# Changing a minibinder against NADH-quinone oxidoreductase subunit F

The target was subunit F of NADH-quinone oxidoreductase from Bacillota, possibly just one domain of it. The binding site spanned helices, strands and the loops beside them.

Target sequence: MIAIEVCVGSSCFLRGAEAVIRILQELVERHGVKAEVTLRGSFCMESCTQGVTIRIGPHLHRGVFPEQVPALFAREVLSELAGGGGEGGR

Starting binder, 88 residues: SNPAVEAVEALEYTEETLEMLIPDYERHIRMLERRIRRRKRSARVLLSAAARAALIQDIRDLATLRAVLAALRRILRMVRRRLAAENQ

Here is the predicted structure of the unmutated complex.
Amino acid sequence: MIAIEVCVGSSCFLRGAEAVIRILQELVERHGVKAEVTLRGSFCMESCTQGVTIRIGPHLHRGVFPEQVPALFAREVLSELAGGGGEGGR
Amino acid sequence: SNPAVEAVEALEYTEETLEMLIPDYERHIRMLERRIRRRKRSARVLLSAAARAALIQDIRDLATLRAVLAALRRILRMVRRRLAAENQ
């Protein structure tokens, strides 16, 4: 289970948090990983001047623009599920 | 974990998050209101397309934040009612 939190503070919202969330929802649906990913809004108290702040699992990503989300998702979510999904036969 | 306990914990997380978000939106709205008033008084708006575009963007942003704030307040009221019902 990978938790994704998108900052929806007023500044991040204006900088594209809604678009980031929409793209993440589409990627989760398209890749069929709804059971492996949770997605919710959060409030980051840090001031960022550009982009949107996203947490994926334990890692914080600042300055994320909507067009960067597919690559970030592949690297941080899909790669982790593929690597971690190979648990020993049980 | 008990599904009823998980539901209450999710509502409490949502309540806490909304209680932090609402003041953030309120502060940003006040800043935009002040900036819009200042920009409307500026001669640069009359002489510059870029200054006019900046003012228009501020007005759009203000409308967006006001609409979101109204929604956040409605959601907070609903969350609080559900939490109160869970204590009965």

The binder's second helix lay across target Val8, Ser10 and Phe43, and its fourth helix met target Phe13 and Leu14. All structures and binding effects here were computed, not measured.

Each design was made from, and compared with, the working design: the best so far, initially the starting binder. Residues belong to the binder unless marked as the target's.

## His for Tyr25, Ile for Val68

The first design put histidine in place of Tyr25 and isoleucine in place of Val68. It was predicted to bind far more weakly, with no reliable pose. Tyr25 had hydrogen-bonded to the backbone of target Val8, which the shorter histidine may not reach. Val68 had touched target Phe13.

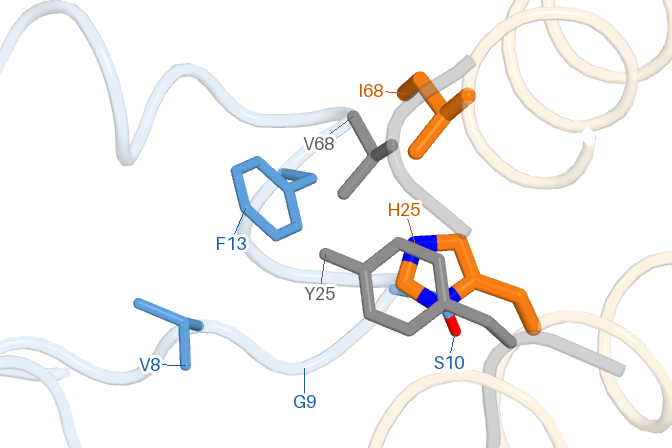
His25 and Ile68 near target Val8, Ser10 and Phe13, with old side chains gray, new ones orange and target residues blue. Each close-up shows one of several predicted models, with close polar atoms joined by dashes; some don't hold up in repeat predictions, and the text doesn't count them.

## Glu for Leu21, Ser for Asp24

Glutamate in place of Leu21, with serine in place of Asp24, sharply weakened predicted affinity. No clear pose emerged. Leu21 had rested on target Val8 and Phe43, a greasy patch ill-suited to charge, while Asp24 had hydrogen-bonded to target Ser10.

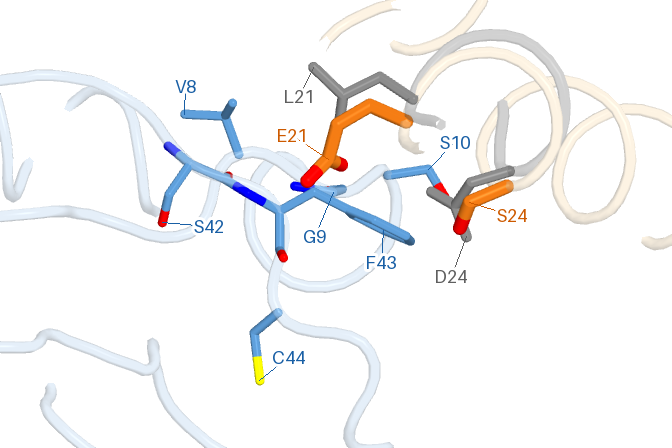
Glu21 and Ser24, overlaid on the earlier pose, near target Val8, Ser10 and Phe43.

## Tyr for Leu21, Arg for His28

What tyrosine in place of Leu21 and arginine in place of His28 did was greatly reduce modelled binding. The binder's placement became uncertain. Tyrosine may have crowded leucine's space, or arginine may have missed His28's hydrogen bond to target Ser10.

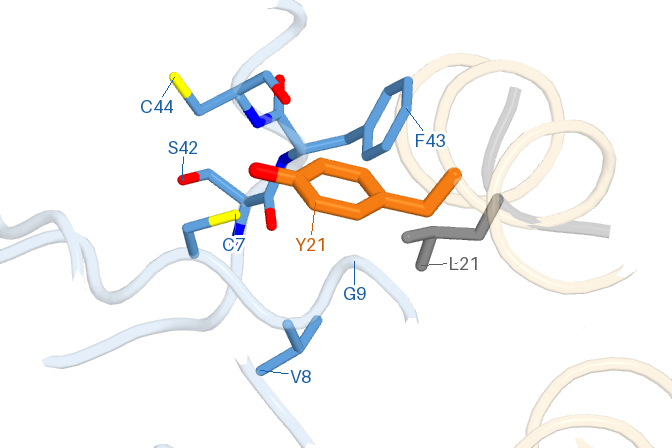
Tyr21, overlaid on the earlier pose, near target Val8 and Phe43.

## Trp for Thr17, Ser for His28

With tryptophan in place of Thr17 and serine in place of His28, the binder was predicted to bind more weakly. Trp17 kept threonine's contact with target Ser42 and added target Val8 and Gly41. Ser28 still hydrogen-bonded to target Ser10 but stopped packing against it, and Tyr13 lost target Arg40. Those losses may have outweighed the larger ring's reach.

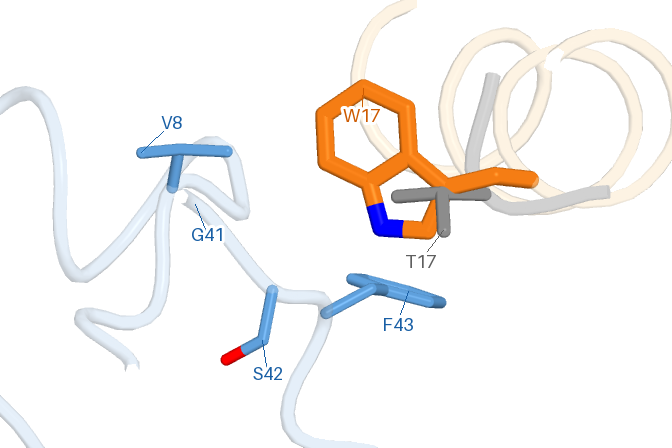
Trp17 near target Val8, Gly41 and Ser42.

## Tyr for Met20, Thr for Leu65

Tyrosine in place of Met20, with threonine in place of Leu65, cut predicted affinity steeply and left no dependable pose. Flexible Met20 had lain against target Phe43, and Leu65 against target Ser10 and Leu14. A rigid ring and a short polar side chain may have fitted these surfaces poorly.

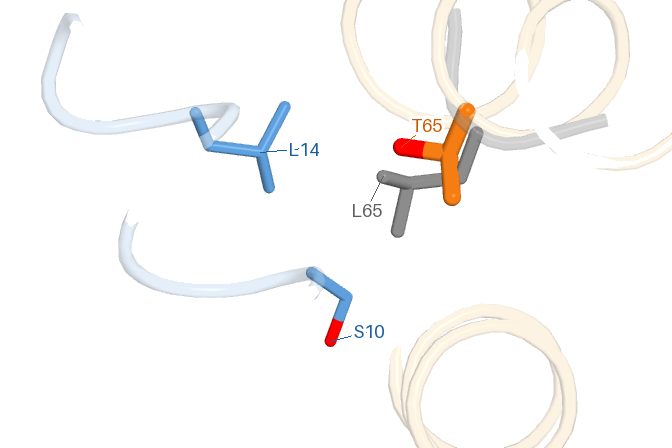
Thr65, overlaid on the earlier pose, near target Ser10 and Leu14.

## Leu for Tyr25, Arg for His28

The effect of leucine in place of Tyr25 and arginine in place of His28 was a large drop in computed binding. The pose was unresolved. Leucine's side chain cannot hydrogen-bond to the target backbone, and arginine is much longer than the histidine that had met target Ser10.

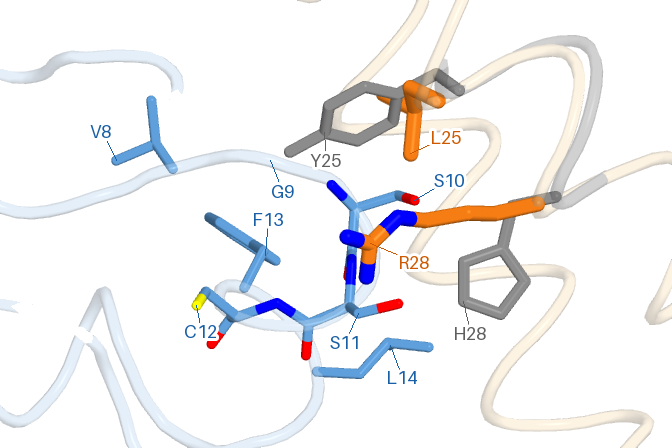
Leu25 and Arg28, overlaid on the earlier pose, near target Val8 and Ser10.

## Phe for Tyr25 and His28

A design with phenylalanine in place of both Tyr25 and His28 was expected to bind far more weakly. It found no convincing pose. Both positions kept rings but lost their polar atoms, suggesting that shape alone was insufficient at one or both.

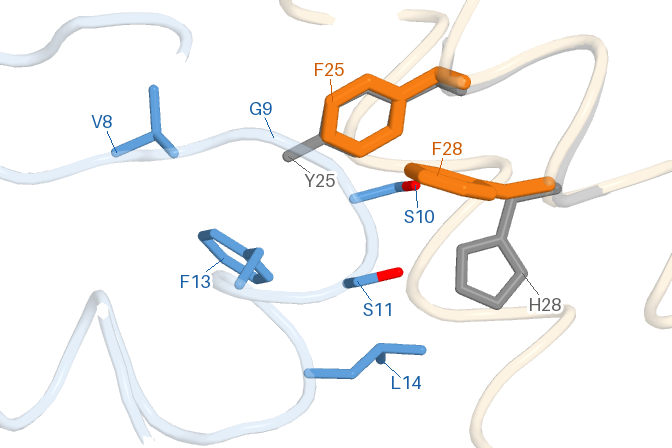
Phe25 and Phe28, overlaid on the earlier pose, near target Val8 and Ser10.

## Gly for Tyr13, Glu for Asp61

Glycine in place of Tyr13, with glutamate in place of Asp61, greatly weakened predicted affinity and left the pose in doubt. Glycine removed the ring that had touched target Arg40 and may have loosened the binder's loop. Glutamate lengthened a charged side chain beside target Leu14.

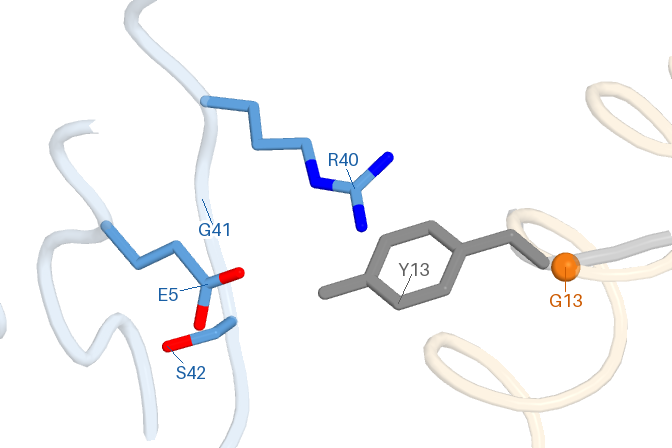
Gly13, overlaid on the earlier pose, near target Arg40 and Gly41.

## Leu for Asp24, Trp for Tyr25

What leucine in place of Asp24 and tryptophan in place of Tyr25 did was reduce modelled binding severely. No trustworthy pose remained. The polar groups that had bonded to target Ser10 and Val8 gave way to bulk, probably a poor match for exposed backbone.

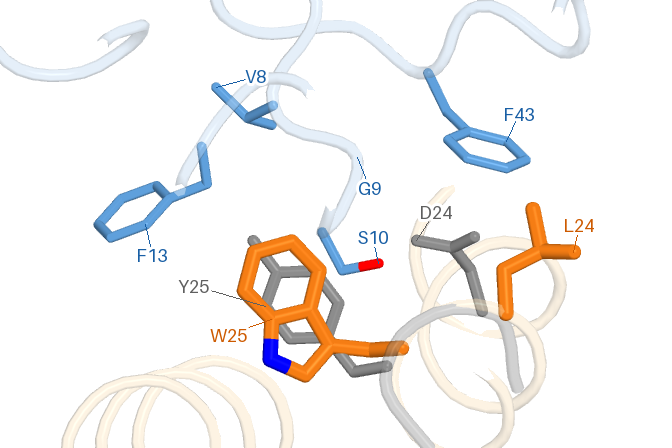
Leu24 and Trp25, overlaid on the earlier pose, near target Val8, Ser10 and Phe43.

## Asn for Met20, Val for Leu65

With asparagine in place of Met20 and valine in place of Leu65, the binder was predicted to bind much more weakly, without a settled pose. Both side chains were shorter, plausibly leaving target Phe43 and Leu14 less covered.

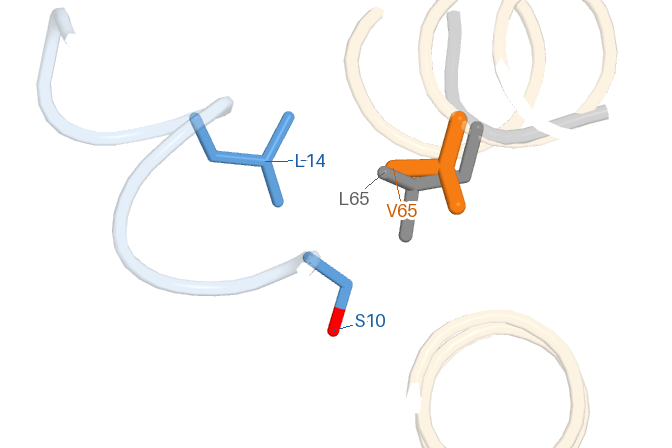
Val65, overlaid on the earlier pose, near target Ser10 and Leu14.

## Ala for Leu21, Tyr for Leu65

Alanine in place of Leu21, with tyrosine in place of Leu65, lowered predicted affinity sharply. The binder could not be placed reliably. Alanine may have left a gap at target Val8 and Phe43, while tyrosine may have crowded target Leu14.

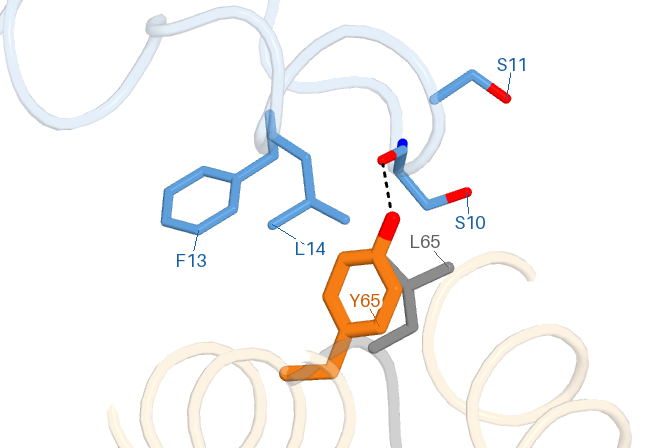
Tyr65 near target Ser10, Phe13 and Leu14.

## Asp for Tyr13, Pro for Leu21

The result of aspartate in place of Tyr13 and proline in place of Leu21 was far weaker computed binding, with no firm pose. Aspartate could in principle pair with target Arg40, but proline removed leucine's hydrophobic reach and probably disturbed the second helix.

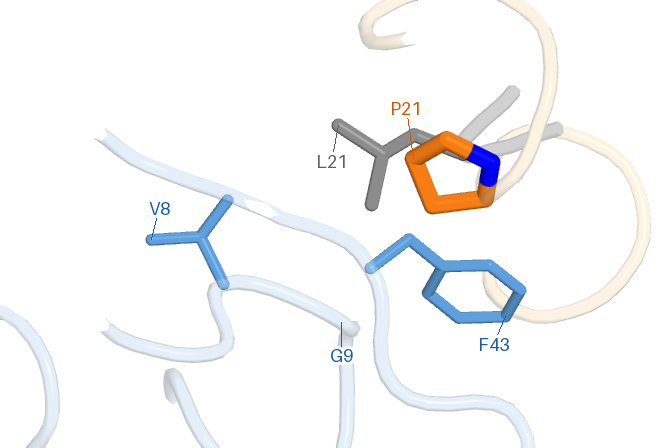
Pro21, overlaid on the earlier pose, near target Val8 and Phe43.

## Pro for Ala4, Gln for Asp24

With proline in place of Ala4 and glutamine in place of Asp24, the binder was predicted to bind more strongly. Ala4 had made no steady contact, whereas Pro4 met target Phe13 and Glu18. Nearby, Ala7 gained target Glu18 and Ile21, and the binder's Val8 gained target Phe13, although Tyr13 lost target Arg40.

Gln24 kept aspartate's hydrogen bonds to target Ser10. Proline is often tolerated near a helix's start and may have helped seat the first helix, though neither change was tested alone. This became the working design.

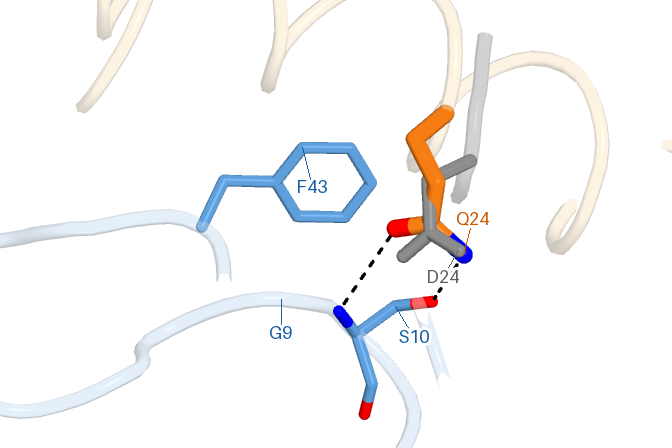
Gln24 near target Gly9, Ser10 and Phe43.

## Tyr for Leu11, Met for Leu65

Tyrosine in place of Leu11, with methionine in place of Leu65, greatly weakened predicted affinity. Tyr11 kept the loop leucine's contacts with target Ile21 and Leu39 through Gly41, adding target Val6. Met65 retained leucine's partners, while Thr64 lost target Leu14. These small shifts did not explain so large a drop.

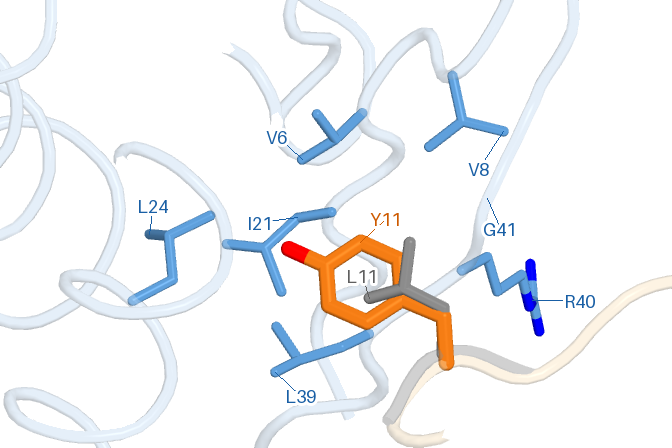
Tyr11 near target Val6, Ile21 and Leu39.

## Ile for Ala7, Val for Met20

What isoleucine in place of Ala7 and valine in place of Met20 did was reduce modelled binding steeply, leaving the pose undefined. Isoleucine may have been too large against target Glu18 and Ile21, or valine too short to reach target Phe43.

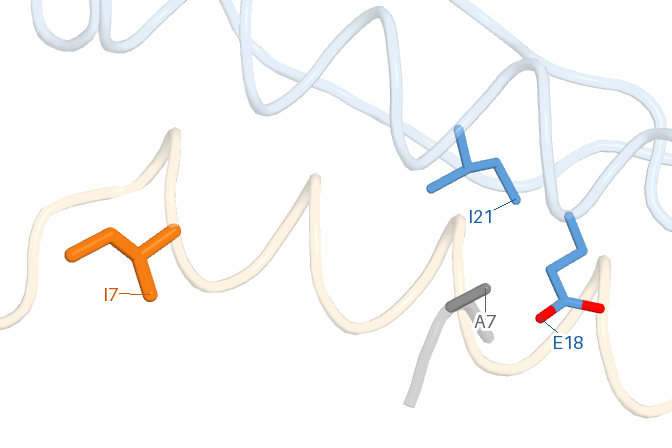
Ile7, overlaid on the earlier pose, near target Glu18 and Ile21.

## Trp for Tyr13, Tyr for Gln24

With tryptophan in place of Tyr13 and tyrosine in place of Gln24, the binder was predicted to bind about as strongly as the working design. Trp13 kept target Gly41 and added target Val8, while Glu12 gained target Arg40. Tyr24 still touched target Phe43 but lost the hydrogen bonds to target Ser10. Gains and losses may have cancelled, and neither change was kept.

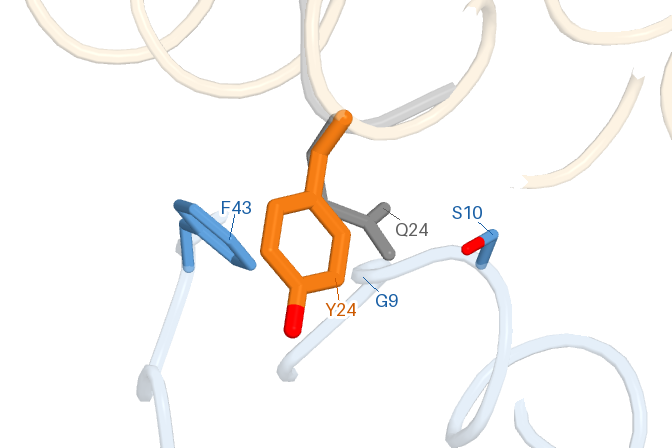
Tyr24 near target Gly9, Ser10 and Phe43.

## Arg for Glu12, Val for Leu65

Arginine in place of Glu12, with valine in place of Leu65, weakened predicted affinity drastically and gave no credible pose. Glu12 had formed backbone-to-backbone hydrogen bonds with target Leu39 and Gly41. Arginine could keep those, but its charge may have been repelled by target Arg40. Valine had also appeared in an earlier weak design, so it may have contributed.

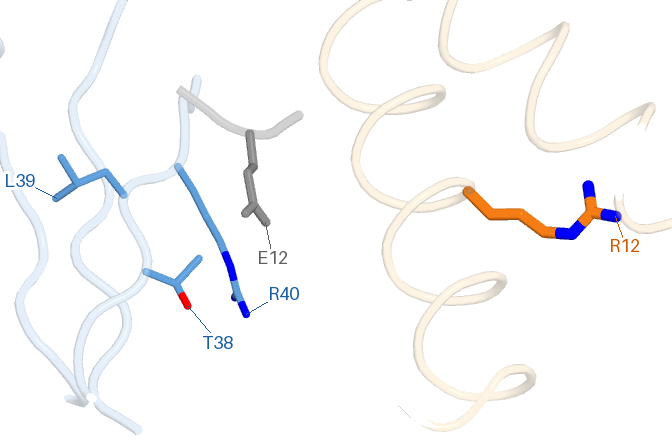
Arg12, overlaid on the earlier pose, near target Thr38, Leu39 and Arg40.

## Asp for Gln24, Arg for Leu47

The effect of aspartate in place of Gln24 and arginine in place of Leu47 was a boost in predicted binding. The restored Asp24 made the same contacts with target Ser10 and Phe43 as glutamine. Position 47, in the third helix, had no steady target contact before or after, so contacts did not explain the gain. Both changes were kept.

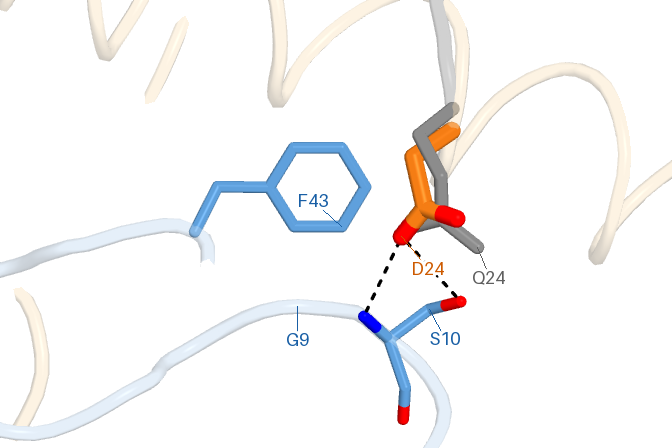
Asp24 near target Gly9, Ser10 and Phe43.

## What this target wants from a binder

The last design was the best overall. It differed from the start only by Pro4 and Arg47, yet was predicted to bind far more strongly, with a confidently modelled interface.

Final sequence: SNPPVEAVEALEYTEETLEMLIPDYERHIRMLERRIRRRKRSARVLRSAAARAALIQDIRDLATLRAVLAALRRILRMVRRRLAAENQ

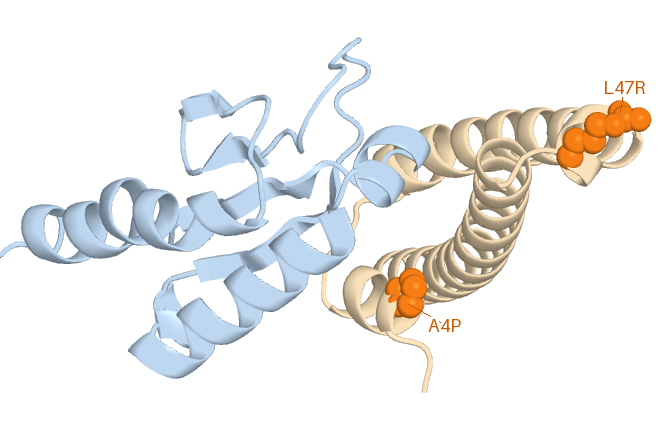
The final complex, target pale blue and binder pale orange, with side chains differing from the start as orange spheres.

Changes always came in pairs, so preferences at single positions remain inferences. The predictions favored polar partners around target Val8 and Ser10: Tyr25, His28, and aspartate or glutamine at 24. Tyrosine at 24 was tolerated alongside Trp13.

They also favored moderately sized hydrophobic side chains: Met20 and Leu21 on target Phe43, Leu65 on target Leu14, and Val68 on target Phe13. Compact Pro4 and Ala7 suited the target helix at Glu18 and Ile21, while Leu11 and Glu12 held the binder's loop against the target strand.

The predictions argued against replacing Met20, Leu21, Tyr25 or Leu65, stripping the ring from position 13, or putting positive charge beside target Arg40. Larger rings at 11 and 17 reached more of the target, but the designs carrying them had weaker predicted binding.